Engineer: The target is RNA polymerase subunit sigma-24 from Chitinophagaceae: MIAAAEDIQTLVAGCRQNDRKAQERLYRQYYHALGAICMRYTKNEQDAIELLNDGFLKIFKNIHQYDPAKGALYTWMNKIITNCCIDFLRKQQEVYFSPVEEHSEEVHLDNRALQLMDAQELLLLVRQLPPATQLVFNLHVIEGYPHKEIAEMLNMREGTSKWHVNEARKQLQKKLQVLAAAS

The starting design is a 71-residue minibinder: QSYAELVKEAREEFEEEAEELAEELAKAEDEDEEEKIKKKIKKLMPQYYKYMVKMFLLGGDDEDEKKKKKQ

In silico complex, binder last:
Amino acid sequence: MIAAAEDIQTLVAGCRQNDRKAQERLYRQYYHALGAICMRYTKNEQDAIELLNDGFLKIFKNIHQYDPAKGALYTWMNKIITNCCIDFLRKQQEVYFSPVEEHSEEVHLDNRALQLMDAQELLLLVRQLPPATQLVFNLHVIEGYPHKEIAEMLNMREGTSKWHVNEARKQLQKKLQVLAAAS
Amino acid sequence: QSYAELVKEAREEFEEEAEELAEELAKAEDEDEEEKIKKKIKKLMPQYYKYMVKMFLLGGDDEDEKKKKKQ
């Protein structure tokens, strides 16, 4: 519909002009979607909100670089927010990108326990992963980045990225098995 | 259909739905319609996260499937 396309184009155009009403509308319109990204890379809601607000400042500063012909606005903003999250984790010095050698037995997951968990419960389990493993998990499993891209983004070997994803699976399966046994 | 293809499809469907809801929100004529659309947006994010985590844990990564075949 012409009206729908004009709404997005009008919003972007206003943000490019530093119009505060357009910036406020963009913020309100995407707050929950982009905030969910930040929740995946932080330990609590307060840190996620601060990171989200910093991310929006970068979105407004860089909105002139957004090209509708190359992709949807959400996709472009998602990349900016995700990069902010990576930078945040690096500043916290909580992320060590070299693999730690650990051996875990392969665990067969009981489908019933997993089906009963909601998104918040799953998020809390993922937060228990080691920081570098959690970061690679989020980038690969949730955001869909291939291992080669993650390796470049995080300055690690491709095999290290694959190791973290495999380690995330083993640890999450183990945590779910423990939860199923306690119920 | 490979795990990577499933992830790409799910991602594309999610992004398409998110943009459609954002456009609907911009066109909302009253507060009741606006609130209904905001509620849909709030549900979409957890549904996507839950789907992707479950798909990974039950279906695995393409690299894991290669390792299991070699063994």

Where do they meet?

Analyst: Binder helix 1 runs past target Gln29 and Tyr74. Helix 2 covers a largely hydrophobic target surface including Leu114, Leu122, Phe137 and Ile142, while helix 3 brings acidic side chains to target Lys162 and Arg169. All structures and binding outcomes here are computed, not measured.

Engineer: Binder Glu19 touches target Ala72 and hydrogen-bonds to the Tyr74 backbone, while Lys50 rests against target Asp118 and Leu122. Is Glu19Gln/Lys50Arg predicted to bind better, worse or the same?

Analyst: Better, so both mutations carry forward. Gln19 adds packing on target Tyr74, and Arg50 hydrogen-bonds to the target backbone at Gln115 and Met117. Arginine's branched donor group probably suits those carbonyls, though either mutation could be responsible.

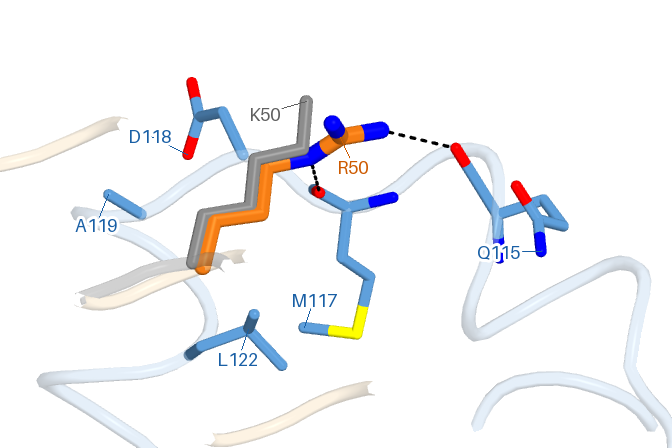
Lys50Arg with target Gln115, Met117 and Leu122, showing the old side chain gray, the new orange and target residues blue. In every panel, a dashed line is a polar contact in that particular model; a bond that most other predictions lack is treated as absent in the text.

Engineer: In helix 2, Val53 touches target Leu122, and Phe56 sits among target Phe137, Val141, Val165 and Arg169. Sort Val53Ile/Phe56Trp against the best design so far: stronger, weaker or no change.

Analyst: Predicted to be far weaker. Trp56 additionally reaches target Ala168 and Leu172, and Ile53 reaches target Phe137. The enlarged side chains may crowd each other, but the contacts don't establish that.

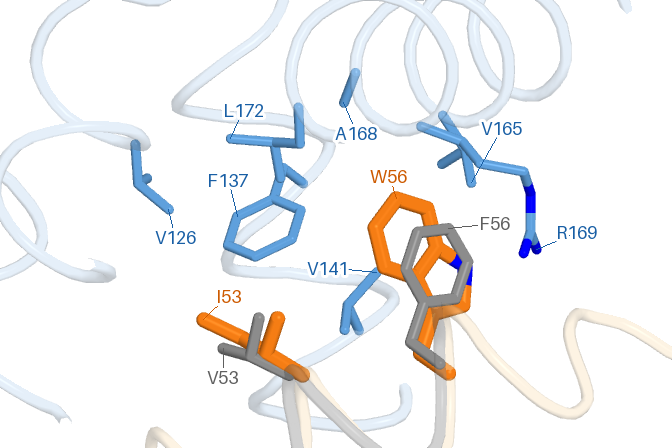
Val53Ile/Phe56Trp with target Phe137, Ala168 and Leu172.

Engineer: Binder Lys27 grazes target Glu6, and Leu57 lies against target Leu114, Arg169 and Leu172. Does Lys27Arg/Leu57Glu help or hurt?

Analyst: It hurts predicted binding badly, and no reliable arrangement of the complex emerges. A carboxylate among leucines is the likelier cause, since burying charge is costly.

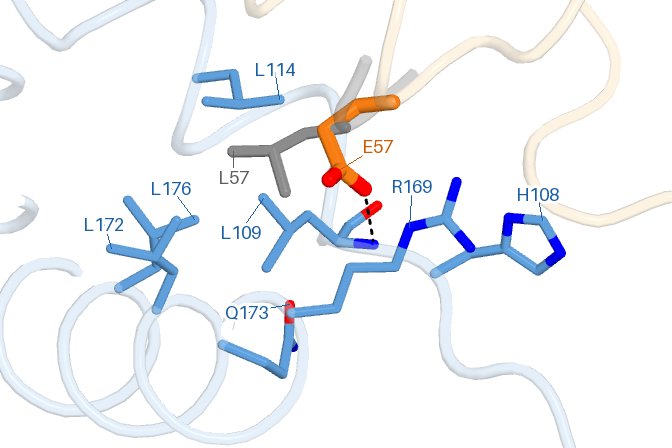
Leu57Glu with target Leu114, Arg169 and Leu172.

Engineer: Glu15 in helix 1 touches target Tyr74, and Phe56 occupies the pocket by target Phe137. Might Glu15Ile/Phe56Trp make a weaker binder?

Analyst: Not weaker, just about equivalent in the prediction, so neither is kept. Ile15 still touches Tyr74. Trp56 reaches more of the pocket, but binder Leu57 loses target Arg169, so gains and losses may cancel.

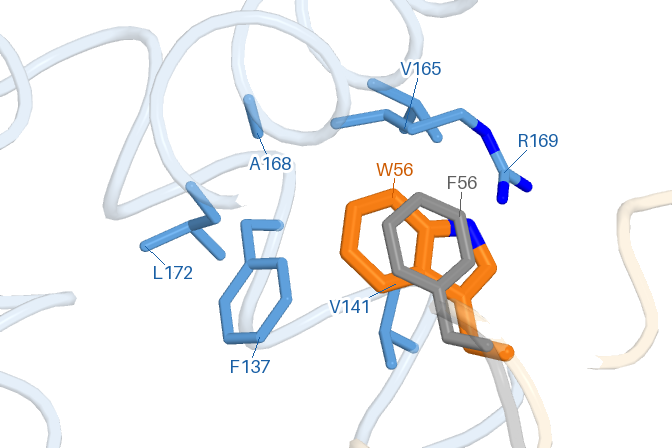
Phe56Trp with target Phe137, Val165 and Arg169.

Engineer: Binder Ala26 skims the target around Ile8 and Gln29. Lys54 hydrogen-bonds to the target backbone at Leu114 and Gln115. Does Ala26Asp/Lys54Ile lose affinity?

Analyst: Yes, predicted affinity is lost. Asp26 gains a salt bridge to target Arg25, but Ile54 only packs against Leu114. Losing lysine's hydrogen bonds may outweigh the new charge pair.

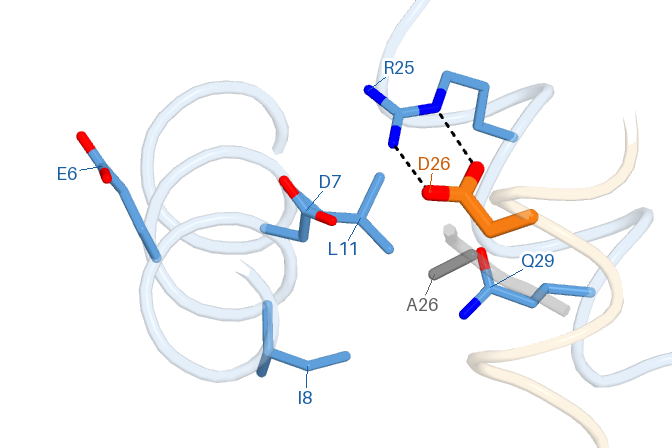
Ala26Asp with target Arg25 and Gln29.

Engineer: Binder Leu25 touches target Gln29, Arg50 bonds to the target backbone, and Leu58 meets target Asn111 and Leu114. True or false: Leu25Tyr/Arg50His/Leu58Tyr costs some binding.

Analyst: True, modelled binding drops. Tyr25 keeps Gln29, and Tyr58 adds target Leu109 and Asp110. His50 bonds to the target backbone at Leu114 and Met117 but leaves Asp118 and Ala119. Its shorter, mostly neutral side chain may replace arginine poorly.

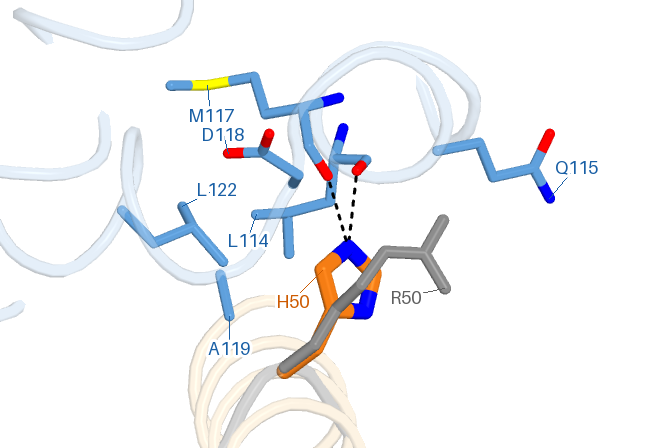
Arg50His with target Leu114, Met117 and Asp118.

Engineer: Ala26Asp/Phe56Trp/Leu58Lys changes residues near target Gln29, Phe137 and Leu114, respectively. Is it better, worse or the same as the best design so far?

Analyst: Worse, by prediction. Asp26 again pairs with target Arg25, and Trp56 adds target Ala168, but Lys58 nearly leaves the interface. That lost packing could matter, as could the cost of stripping water from Asp26.

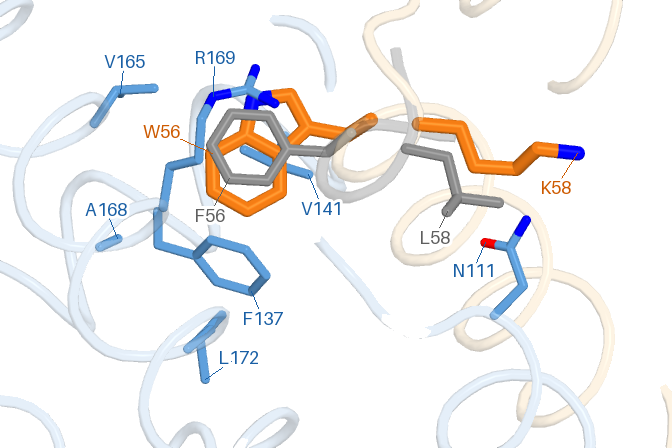
Phe56Trp/Leu58Lys with target Asn111, Phe137 and Arg169.

Engineer: In helix 2, Ile41 touches target His32 and Ala33, Tyr49 nestles among target Arg40, Leu122, Leu123 and Ile142, and Met52 brushes target Val141 and Ile142. Which bin for Ile41Gly/Tyr49Trp/Met52Phe: stronger, weaker or no change?

Analyst: Far weaker in the prediction, with the binder's placement too uncertain to read contacts. Glycine may loosen the helix while the larger rings overfill the interface.

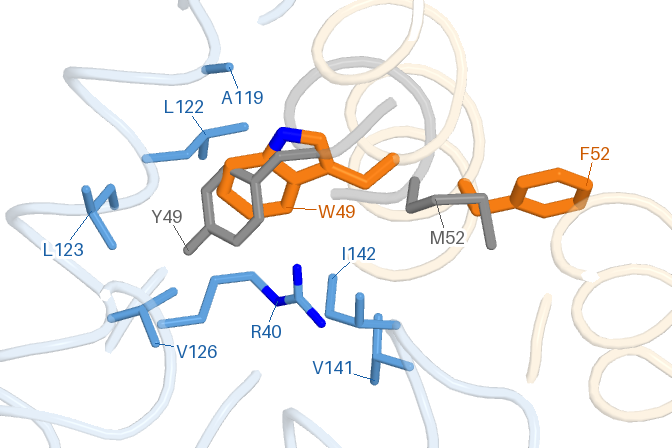
Tyr49Trp/Met52Phe with target Arg40, Leu123 and Ile142.

Engineer: Binder Phe14 leans on target Tyr74, and Tyr48 hydrogen-bonds to the backbone of target Ile142. Does Phe14Tyr/Tyr48Gly help or hurt?

Analyst: It hurts computed binding severely. Neither new residue holds a consistent target contact. Glycine removes the bonding hydroxyl and favors helices poorly, while Tyr14's added hydroxyl may fit badly. This step can't separate those effects.

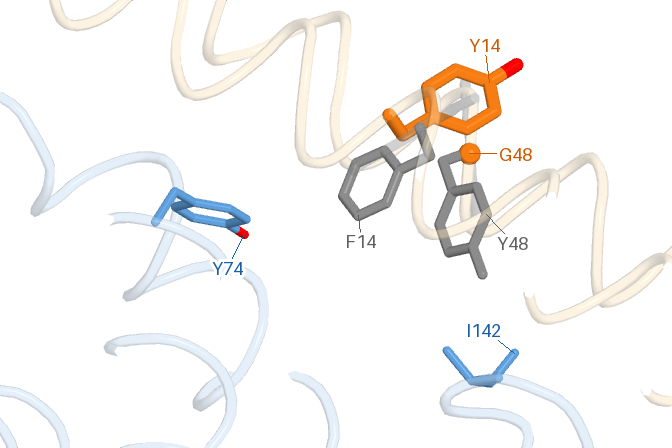
Phe14Tyr/Tyr48Gly with target Tyr74 and Ile142.

Engineer: Binder Arg11 touches target Glu143, Tyr49 sits by target Leu122 and Leu123, and Leu58 meets target Asn111 and Leu114. I wonder whether Arg11Lys/Tyr49Phe/Leu58Ala weakens binding.

Analyst: Not weaker, just about level in predicted binding, and it isn't kept. Lys11 forms a salt bridge and hydrogen bond with Glu143, Phe49 trades target Ala119 for Val126, and Ala58 scarcely reaches Leu114. The ring at 49 seems to matter more than its hydroxyl, though compensation is possible.

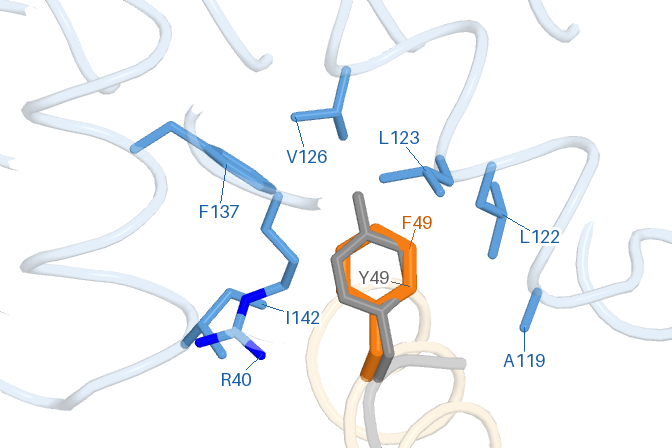
Tyr49Phe with target Leu122, Leu123 and Val126.

Engineer: Binder Leu25 touches target Gln29, Met45 covers target Ala33 and Ala36, and Lys54 bonds to the target backbone. Does Leu25Asn/Met45Leu/Lys54Gln lose affinity?

Analyst: Yes, a great deal of predicted affinity. Asn25 lets go of the target, Leu45 shifts to target His32 and Ala33, and Gln54 touches target Leu114 without lysine's hydrogen bonds. Losses on both helices probably add up.

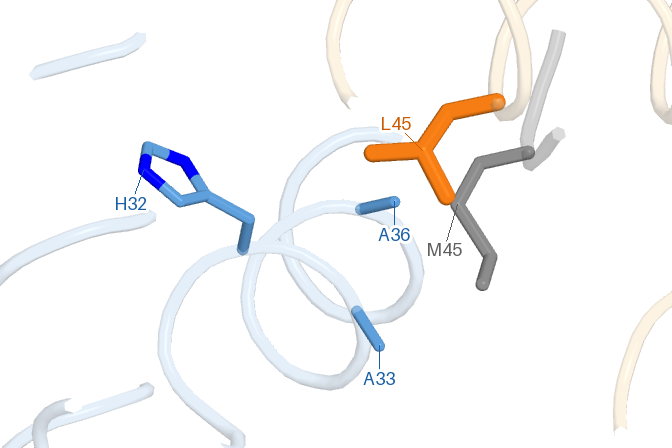
Met45Leu with target His32, Ala33 and Ala36.

Engineer: Binder Ala18 touches target Tyr74, Lys54 bonds to target Leu114 and Gln115, and Phe56 sits in its pocket. True or false: Ala18Ser/Lys54Glu/Phe56Met costs binding.

Analyst: True, binding is expected to fall. Ser18 keeps Tyr74, but Glu54 cannot donate hydrogen bonds to backbone carbonyls, and Met56 misses target Val165. Either loss could contribute.

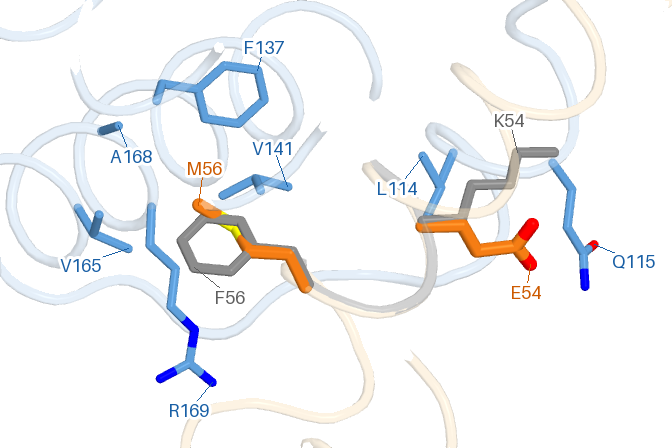
Lys54Glu/Phe56Met with target Leu114, Gln115 and Val165.

Engineer: Binder Met45 covers target Ala33 and Ala36, Pro46 grazes target Ala119, and Leu57 meets target Leu114, Arg169 and Leu172. Is Met45Tyr/Pro46Met/Leu57Ile better, worse or the same?

Analyst: About the same by prediction, so the best design so far stands. Tyr45 hydrogen-bonds to target Tyr74 and the Ala33 backbone, Met46 packs against Ala119, and Ile57 reaches target Leu176. These positions apparently tolerate other largely hydrophobic residues, though the added contacts bring no clear benefit.

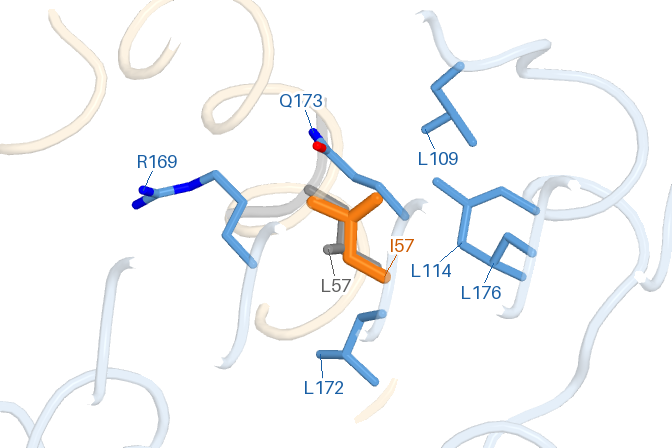
Leu57Ile with target Leu114, Leu172 and Leu176.

Engineer: Binder Gln19 bonds to the backbone of target Tyr74, Ala22 touches target Tyr30, and Arg50 bonds to target Gln115 and Met117. Sort Gln19Tyr/Ala22Tyr/Arg50Trp: stronger, weaker or no change.

Analyst: Much weaker, as modelled. Tyr19 abandons Tyr74 for target Ile8, Tyr22 lies against target Gln29 and Tyr30, and Trp50 loses the Gln115 bond. Aromatic bulk seems a poor substitute for well-placed hydrogen bonds.

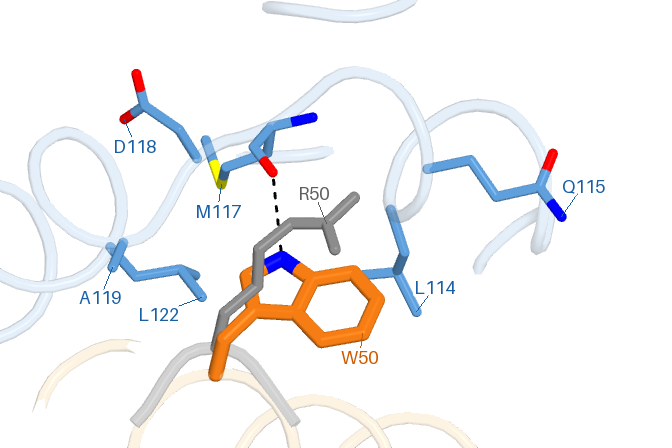
Arg50Trp with target Gln115, Met117 and Leu122.

Engineer: Binder Pro46 grazes target Ala119, Phe56 sits by target Phe137, and Asp64 in helix 3 has a salt bridge to target Arg169. Does Pro46Ala/Phe56Trp/Asp64Glu help or hurt?

Analyst: It helps predicted binding, and all three are kept. Trp56 adds target Ala168 and Leu172, Ala46 still only skims the target, and Glu64 has no lasting contact. Replacing proline may steady helix 2. Trp56 can't take sole credit, since earlier steps containing it bring no gain.

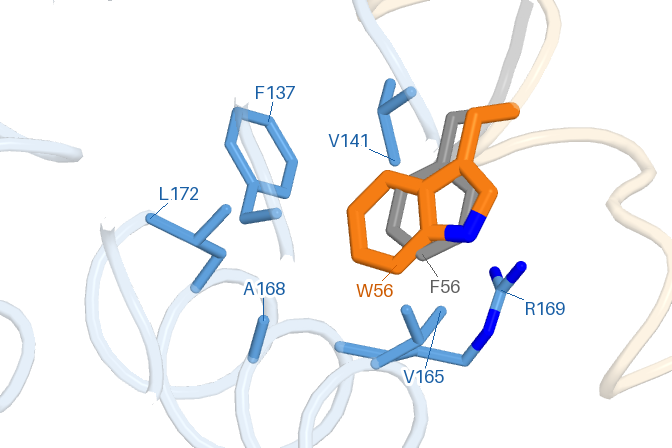
Phe56Trp with target Phe137, Ala168 and Leu172.

Engineer: Which design is best overall?

Analyst: The one carrying Glu19Gln/Pro46Ala/Lys50Arg/Phe56Trp/Asp64Glu, which has a confidently modelled interface and is predicted to bind far better than the start: QSYAELVKEAREEFEEEAQELAEELAKAEDEDEEEKIKKKIKKLMAQYYRYMVKMWLLGGDDEEEKKKKKQ

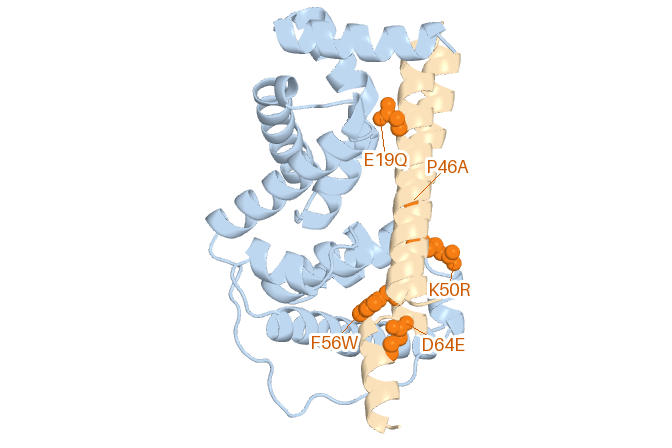
The final complex, with the target pale blue, the binder pale orange and side chains that differ from the start as orange spheres.

Engineer: What does this target want from a binder?

Analyst: The predictions favor a hydrophobic face on helix 2: tyrosine or phenylalanine at 49 against target Leu122 and Leu123, an aromatic ring at 56 beside target Phe137, and leucine or isoleucine at 57 against target Leu114. Around it, they favor hydrogen-bond donors that reach the target backbone, namely binder Gln19, Tyr48, Arg50 and probably Lys54, although its bonds are absent from the final model. Binder Phe14 packs against target Tyr74, a basic residue at 11 meets target Glu143, and acidic helix 3 residues pair with target Lys162 and Arg169.

They disfavor designs with charge at 57, glycine within helix 2, replacements for Lys54, or several bulky additions crowded together. Because the mutations come in groups, each single-position preference remains an inference.